# Strand and helix contacts in a minibinder for Tsr0427

A phenylalanine sits in a loop of Tsr0427, a protein from Cyanophyceae, at one end of the site considered here. From that loop the site runs along a β-strand and a neighboring helix, both rich in aliphatic side chains, to a lysine and an arginine. The partner is a minibinder of 94 residues. All structures and binding outcomes described here come from computation, and none has been measured.

Target sequence, possibly one domain of the protein: MISKCFDDGPANVILDLSKIEFIDSSGLGILVQLAKKAQERQGQLQIVTNPRVTQTVKLVRLENFLSLQPDLATAIAKISGESPSQ

Starting binder: SPYLILNVGAFYAANASPRMKIVFYIFGRLIFKLPIIIFDFVNKEISKEEYEKEFEELLKEAEKIKEKRGISDEDFEKFKEAMKEQFEFGLSQQ

Co-folded model of the target and the binder:
Amino acid sequence: MISKCFDDGPANVILDLSKIEFIDSSGLGILVQLAKKAQERQGQLQIVTNPRVTQTVKLVRLENFLSLQPDLATAIAKISGESPSQ
Amino acid sequence: SPYLILNVGAFYAANASPRMKIVFYIFGRLIFKLPIIIFDFVNKEISKEEYEKEFEELLKEAEKIKEKRGISDEDFEKFKEAMKEQFEFGLSQQ
């Protein structure tokens, strides 16, 4: 109760997964958990992904729940509401 | 600043040896837990003392896996250094 009344920390998070080679069900669960935690603090989780991670997310039908971005600049723009600068 | 950037890919860096990539894969569950702990600390859901305690507990769990899987002291030190870098990044965000 008390800590939520004094929310002064950053609530938005970018998780850079661009270089990982594999993600399993426990890793996918952690992505969902982190996204929900960000939403509870009125923020968002942006995930920088690669084709392998994107394929796995789509296979388990999480692509509409998780926000997947092709690069860091695009993820930053989504959080800030700005277009990528280049 | 309204955002936190967490780079899990550092454990899978392109120039990591094939053996170290396997080591990081073995520890993958622990590597993915750390973003949650950092998020909780940076957003003041847990204190600095609890953050340090959570990290120490992750390292204790990692030591059990090291012994169980026969991971060398050298490879384990590299893994711990990578984990510590992320822990220190979390401290720098407060």

In the starting model, the binder's first strand pairs with the target's strand through backbone hydrogen bonds to Asn12, Ile14 and Asp16. A short first helix follows, and a long second helix lies against the target from Phe22 to Arg41. Every mutation is in the binder, and each mutant is compared with the baseline, the best design up to that point.

## The second helix and the chain's far end

Lysine 21 to methionine, with phenylalanine 32 to tyrosine: a worse binder, by prediction. Both lie in the second helix. Met21 still touches the target's Glu21 but cannot keep the lysine's salt bridge. Tyr32 stays against the target's Ile20, Ile23, Gly27 and Ile30, losing Leu17 and gaining a hydrogen bond to the backbone of Phe22. Either the lost charge pair or a hydroxyl in nonpolar surroundings could be responsible.

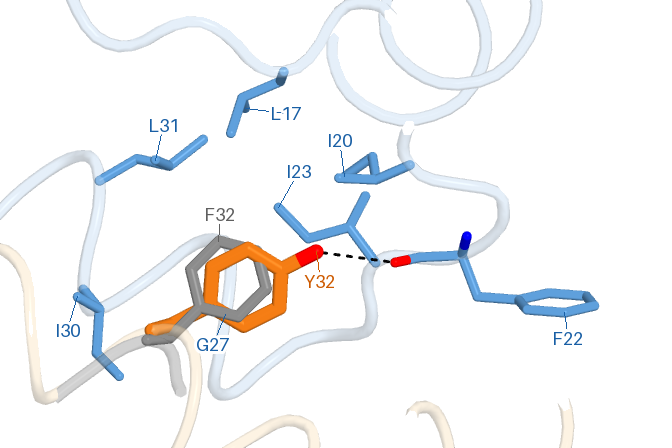
Phenylalanine 32 to tyrosine near the target's Ile20, Phe22, Ile23 and Ile30, with the old side chain gray, the new one orange and target residues blue. These views use one predicted model apiece and draw its polar contacts as dashes; some don't hold up in repeat predictions, and the text doesn't count them.

When glutamine 86 to methionine and glutamine 94 to asparagine are introduced into the baseline, predicted binding is essentially unchanged. One is in the fourth helix and the other ends the chain. Neither position has a lasting contact with the target before or after, which probably explains the indifference. The baseline is kept.

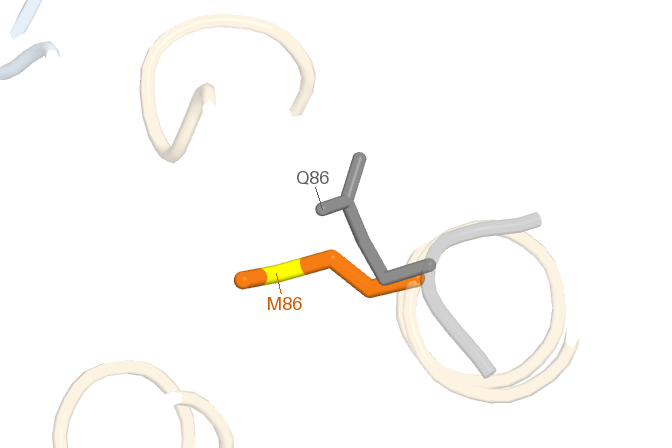
Glutamine 86 to methionine, with no target residue near enough to draw.

## The paired strand and nearby helices

Leucine 4 to asparagine, with lysine 44 to leucine, is evaluated next, and the prediction is strongly unfavorable. Asn4 retains the strand's backbone hydrogen bonds to the target's Asn12 and Ile14 but gives up the leucine's contact with Val13. Leu44, in the loop after the second helix, only grazes the target's Asp7. The likelier cost is a polar amide where a hydrocarbon covered a nonpolar neighbor.

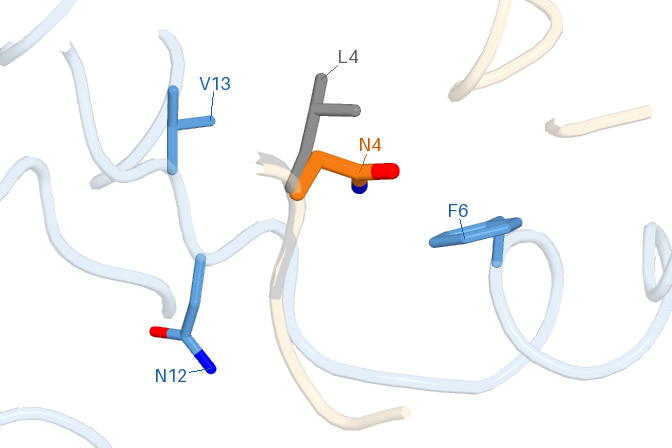
Leucine 4 to asparagine beside the target's Phe6, Asn12 and Val13.

Arginine 29 to valine: no predicted change in binding. From the second helix, both side chains merely brush the target's Ser26 and Ile30. The positive charge appears to contribute little here, and the baseline keeps its arginine.

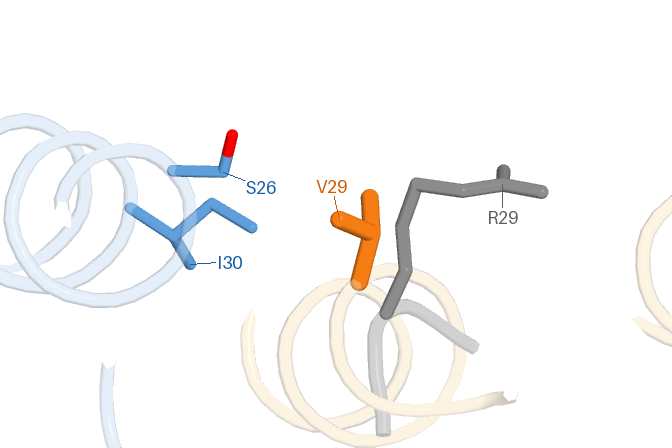
Arginine 29 to valine near the target's Ser26 and Ile30.

With valine 8 to tryptophan and lysine 44 to asparagine in place, modelled binding stays about the same. Trp8, in the first helix, meets the target's Leu15 and Leu17 as valine does and keeps the backbone hydrogen bond to Asp16, so the large ring finds no new partner. Asn44 hardly reaches the target's Asp7. Neither is adopted, but Lys44 looks dispensable, which adds suspicion to Asn4 in the earlier mutant.

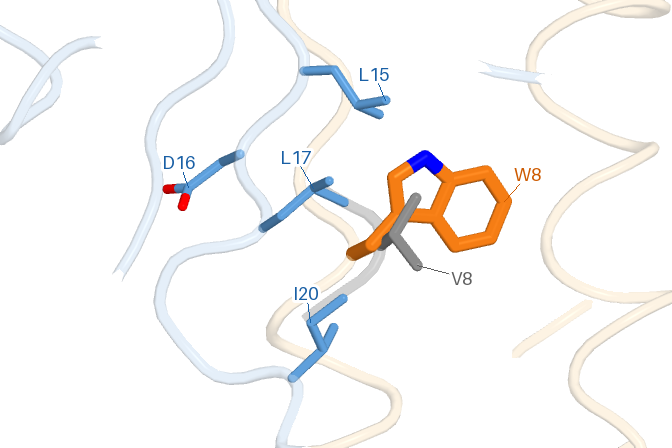
Valine 8 to tryptophan with the target's Leu15, Asp16, Leu17 and Ile20.

For tyrosine 3 to aspartate together with tyrosine 12 to leucine, the computed verdict is unfavorable. The ring of Tyr3 reaches from the binder's strand to the target's Asn12, Ile14, Ile76 and Ile79, whereas the short, charged aspartate only skims Pro10 and Asn12. Leu12, in the first helix, preserves the contact with the target's Ile20. Uncovering the isoleucines around position 3 is the more plausible cause.

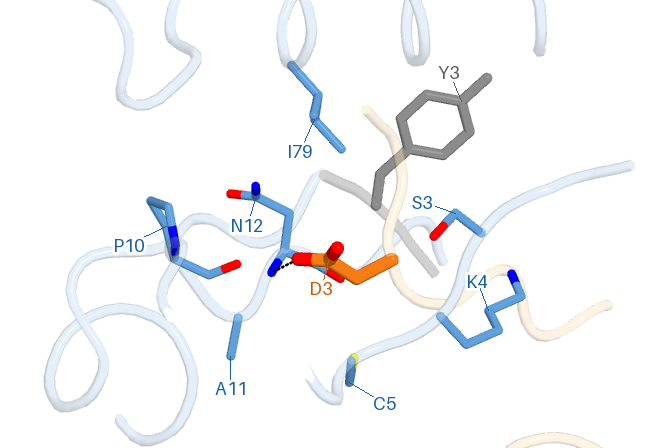
Tyrosine 3 to aspartate near the target's Pro10, Asn12 and Ile79.

Leucine 4 to glutamate, with lysine 44 to proline: a far worse binder in the prediction. The mutant cannot be placed reliably on the target, so its contacts are unknown. A charge where leucine meets the target's Val13 could be costly, and proline could also distort the loop at 44.

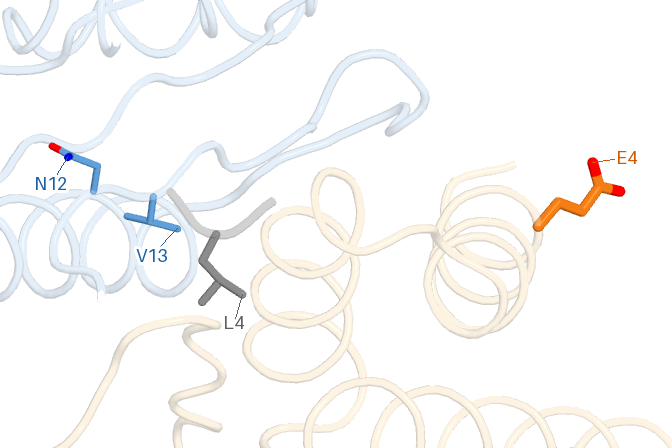
Leucine 4 to glutamate, with the mutant laid onto the baseline's pose beside the target's Asn12 and Val13.

## The target's aliphatic patch and phenylalanine loop

When phenylalanine 32 to leucine enters the baseline alone, predicted binding improves. Leu32 keeps the target's Ile23, Gly27 and Ile30 and no longer reaches Leu17 or Ile20. The gain thus comes with a smaller footprint, and the contacts alone do not explain it. Leucine may fit this patch with less crowding than a rigid ring. The mutant becomes the baseline.

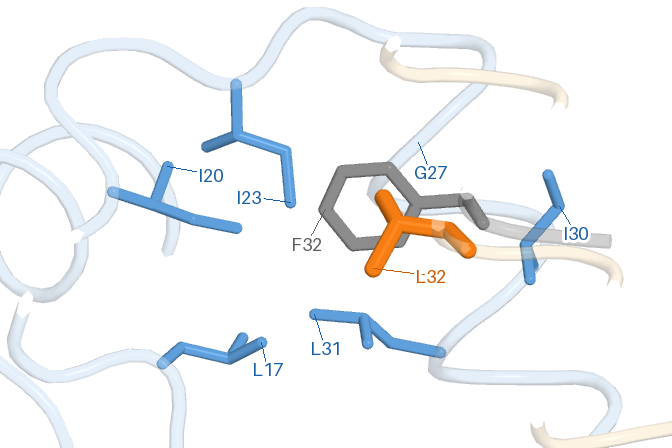
Phenylalanine 32 to leucine among the target's Leu17, Ile20, Ile23, Gly27 and Ile30.

Tyrosine 12 to glutamate and lysine 21 to isoleucine are assessed together, and the computed call is unfavorable. Tyr12 rests against the target's Lys19 and Ile20, while Glu12 holds no persistent contact, even with that lysine. Ile21 touches the target's Glu21 without the former salt bridge. Each mutation removes an interaction, so the loss cannot be assigned to one.

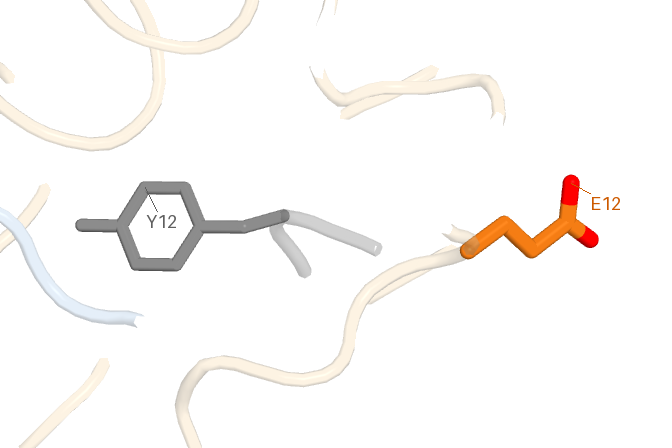
Tyrosine 12 to glutamate, with the earlier binder laid onto the new pose and no target residue close enough to draw.

## Along the target's strand

Valine 8 to threonine, with aspartate 40 to valine: no change in predicted binding. The more polar Thr8 has only a faint hold on the target's Leu15, Asp16 and Leu17. Val40, in the second helix, gives up the salt bridge to the target's Lys37, but the binder's Glu45 takes up that lysine and may compensate. The baseline stands.

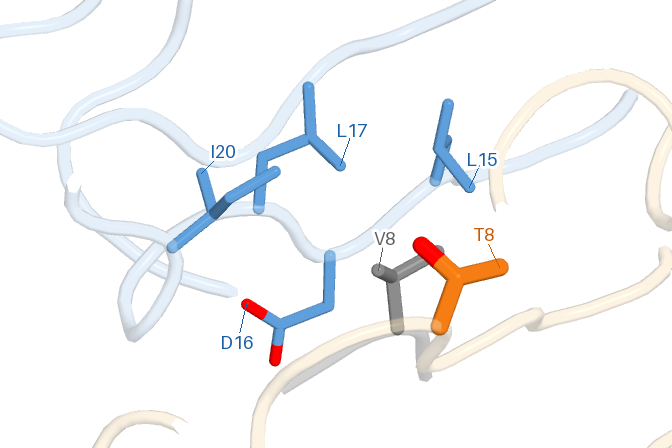
Valine 8 to threonine beside the target's Leu15, Asp16 and Leu17.

When leucine 4 to methionine and valine 8 to phenylalanine are introduced, binding is predicted to weaken. In this baseline Leu4 lies against the target's Pro10; methionine keeps that contact and the strand pairing and adds Val13. Phe8 retains the target's Leu15 but loses Leu17. Since tryptophan was tolerated at 8, bulk alone is a poor explanation, and the flexibility of methionine may matter.

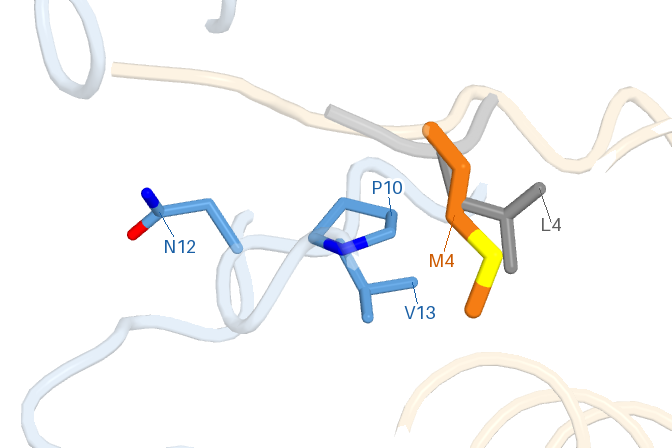
Leucine 4 to methionine near the target's Pro10, Asn12 and Val13.

Leucine 6 to isoleucine, paired with tyrosine 25 to serine, receives a favorable prediction. Ile6 keeps the backbone hydrogen bonds to the target's Ile14 and Asp16 and touches Leu15 as well as Val13; β-branched residues also generally suit strands. In the second helix, Ser25 largely gives up the tyrosine's contact with the target's Phe22. Either could supply the gain, and both pass into the baseline.

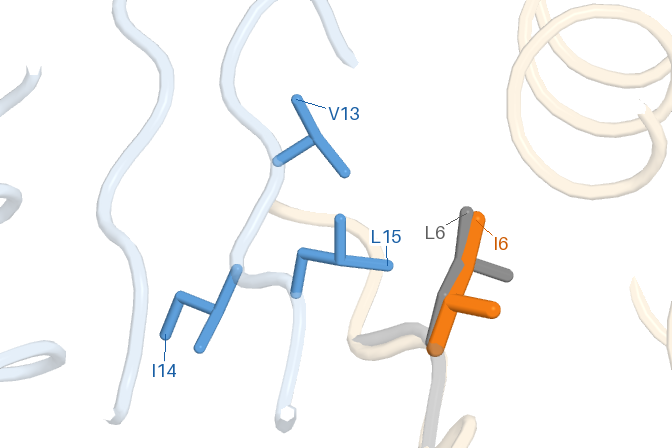
Leucine 6 to isoleucine against the target's Val13, Ile14 and Leu15.

Leucine 4 to glutamine, with isoleucine 5 to valine: a much weaker binder, as modelled. Val5 reaches the target's Ile14 and Leu72 just as isoleucine does. Gln4 keeps its backbone hydrogen bonds but loses the target's Pro10, and nearby the binder's Val42 and Asn43 lose Pro10 and Gly9, respectively. Polarity at 4 is again the main suspect, even with the strand pairing intact.

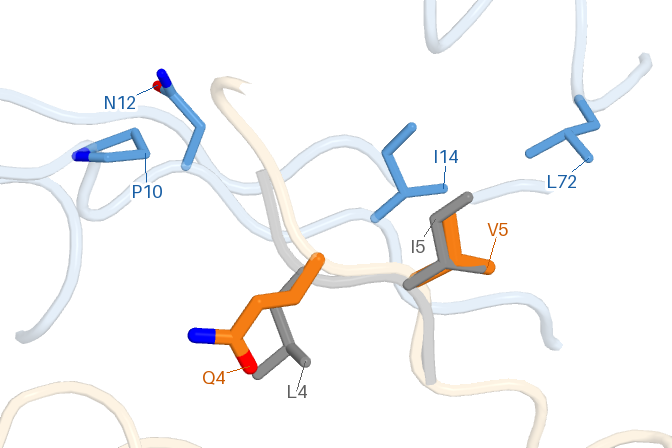
Leucine 4 to glutamine and isoleucine 5 to valine with the target's Pro10, Asn12, Ile14 and Leu72.

## Around the target's Phe22

When tyrosine 12 to phenylalanine and lysine 33 to methionine join the baseline, predicted binding strengthens. Phe12 leaves the target's Lys19, Ile20 and Glu21 and only lightly meets Phe22. The binder's Val8, Ala13 and Phe24 gain contacts with Ile20, Lys19 and Phe22, respectively, while its Lys21 loses the salt bridge to Glu21. Met33, in the second helix, touches the target's Ile30 as lysine did, but without a charge. Closer nonpolar packing may underlie the gain, though neither mutation is tested alone. Both are carried forward.

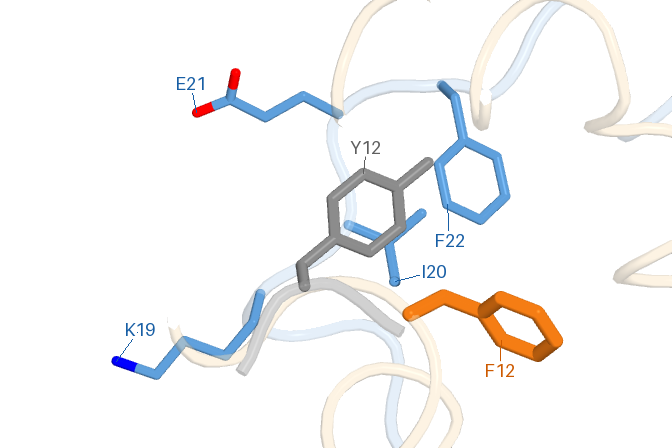
Tyrosine 12 to phenylalanine near the target's Lys19, Ile20, Glu21 and Phe22.

Serine 25 to tyrosine and leucine 32 to phenylalanine, which restore two starting residues, are evaluated together and predicted to be unfavorable. Tyr25 touches the target's Phe22, as serine does in this baseline. Phe32 extends to the target's Leu17, Ile20 and Leu31, but the binder's Val8 loses Ile20 and its Phe24 loses Phe22. The rings may displace their neighbors, consistent with the earlier preference for leucine at 32.

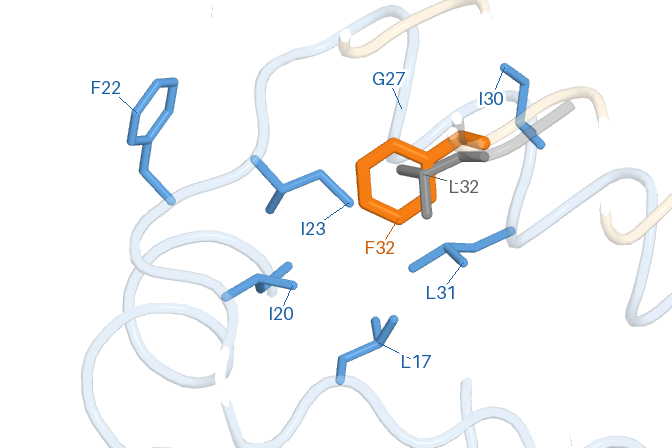
Leucine 32 to phenylalanine among the target's Leu17, Ile20, Ile23, Ile30 and Leu31.

## The pocket beside the target's Arg41

Phenylalanine 39 to leucine, with asparagine 43 to tyrosine: a predicted loss of binding strength. Late in the second helix, Phe39 spans the target's Ala11, Val13, Leu34, Lys37, Ala38 and Arg41, whereas leucine reaches only Val13, Leu34 and Lys37. Tyr43 keeps a hydrogen bond to the backbone of the target's Pro10 but loses the one to Arg41. An underfilled pocket is a reasonable inference, although both mutations may contribute.

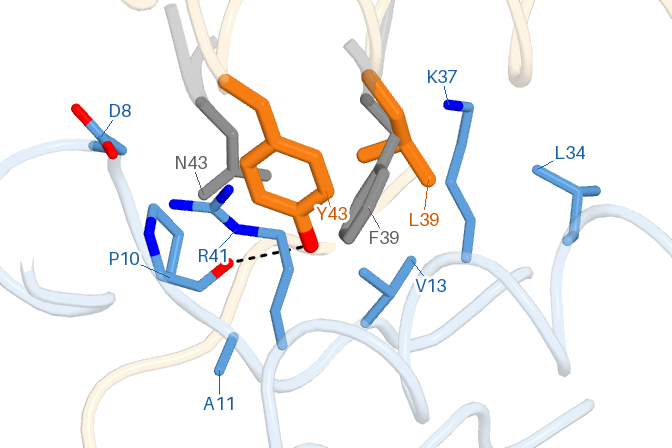
Phenylalanine 39 to leucine and asparagine 43 to tyrosine near the target's Pro10, Val13, Leu34, Lys37 and Arg41.

When serine 25 to aspartate and asparagine 43 to tryptophan are introduced, computed binding hardly moves. Asp25 makes only glancing contact with the target's Phe22. Trp43 trades the hydrogen bonds to the target's Pro10 and Arg41 for one to the backbone of Phe6, and rests against Phe6, Ala11, Val13 and Arg41. The baseline is retained. Position 43 can apparently hold a large ring, which points toward Leu39 as the previous mutant's weakness.

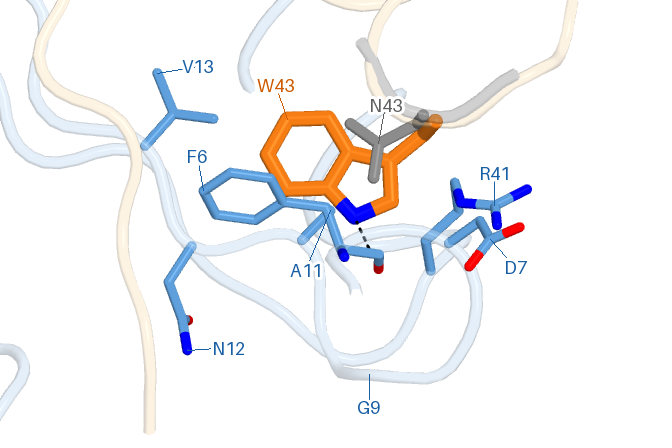
Asparagine 43 to tryptophan with the target's Phe6, Ala11, Val13 and Arg41.

## The strand and the middle of the second helix

For leucine 4 to phenylalanine with phenylalanine 24 to proline, the prediction is strongly unfavorable. Phe4 keeps the strand pairing and the target's Pro10 and adds Val13. Pro24 loses the contact with the target's Phe22, as does the binder's Ile31. Proline lacks the amide hydrogen that a helix relies on and may disturb this segment, so the result says little about an aromatic residue at 4.

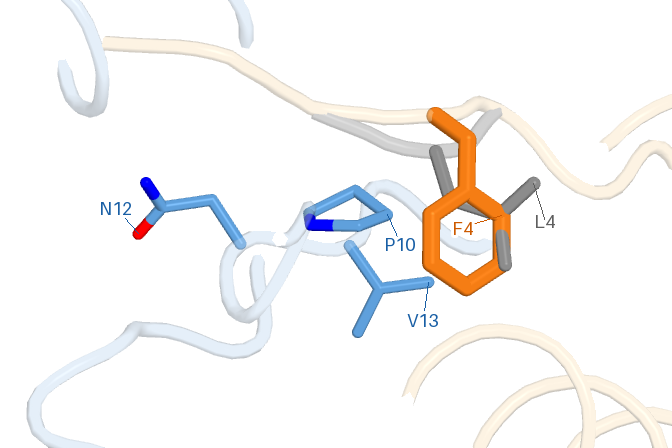
Leucine 4 to phenylalanine beside the target's Pro10, Asn12 and Val13.

Serine 25 to valine, with leucine 32 to isoleucine: a poorer binder, by computation. Val25 still touches the target's Phe22, but the binder's Phe24 and Ile31 no longer do. Ile32 keeps the target's Ile23 and Ile30 and exchanges Gly27 for Leu31. Both new residues are β-branched, a shape that helices accommodate less readily, and either may shift the helix against the target.

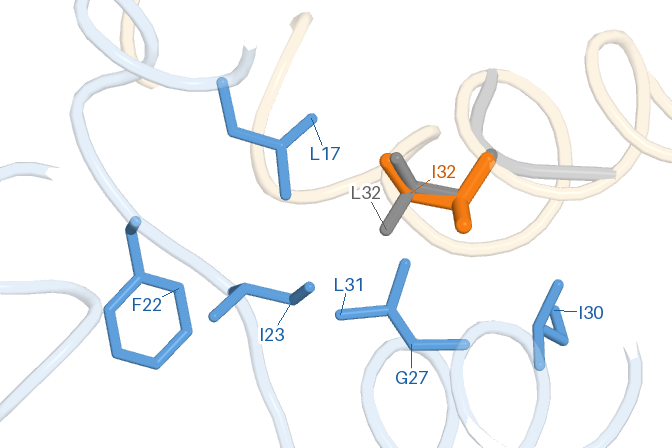
Leucine 32 to isoleucine near the target's Ile23, Gly27, Ile30 and Leu31.

## What the target asks of a binder

The best design overall carries leucine 6 to isoleucine, tyrosine 12 to phenylalanine, tyrosine 25 to serine, phenylalanine 32 to leucine and lysine 33 to methionine. It is predicted to bind far better than the starting design, and its interface is modelled with confidence.

Final binder: SPYLIINVGAFFAANASPRMKIVFSIFGRLILMLPIIIFDFVNKEISKEEYEKEFEELLKEAEKIKEKRGISDEDFEKFKEAMKEQFEFGLSQQ

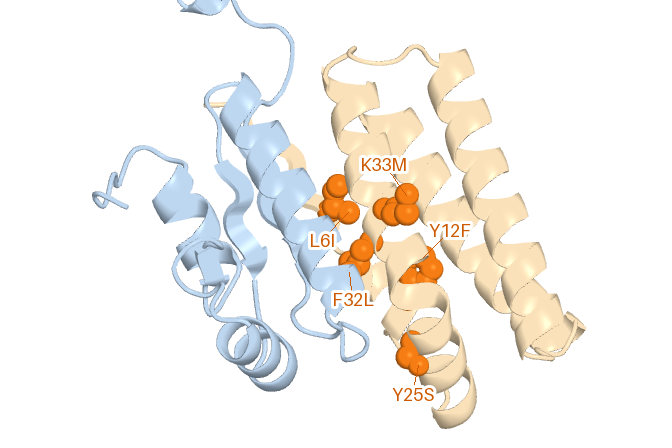
The whole final complex, with the target pale blue, the binder pale orange and the side chains that differ from the start as orange spheres.

The predictions favor a binder strand that pairs with the target's Asn12, Ile14 and Asp16 and carries mostly nonpolar side chains: tyrosine at 3 against Ile76 and Ile79, leucine at 4 against Pro10, and isoleucine at 6 against Leu15. Along the second helix they favor leucine at 32 on Ile23, Gly27 and Ile30, and phenylalanine at 39 between Val13, Leu34 and Arg41. The binder's Ile36, never varied, covers the target helix between them.

Around the target's Phe22, the favored combination is Phe12, Phe24 and a small Ser25, with Met33 farther along against the target's Ile30. Binder positions 8, 29, 43 and 44 accept some very different side chains, and the salt bridges from the binder's Lys21 and Asp40 appear expendable. The predictions argue against polar or charged residues at 4, aspartate at 3, proline at 24, a smaller side chain at 39, and a ring or β-branch at 32. Most of these preferences rest on paired mutations, and only the advantage of leucine over phenylalanine at 32 is shown in isolation.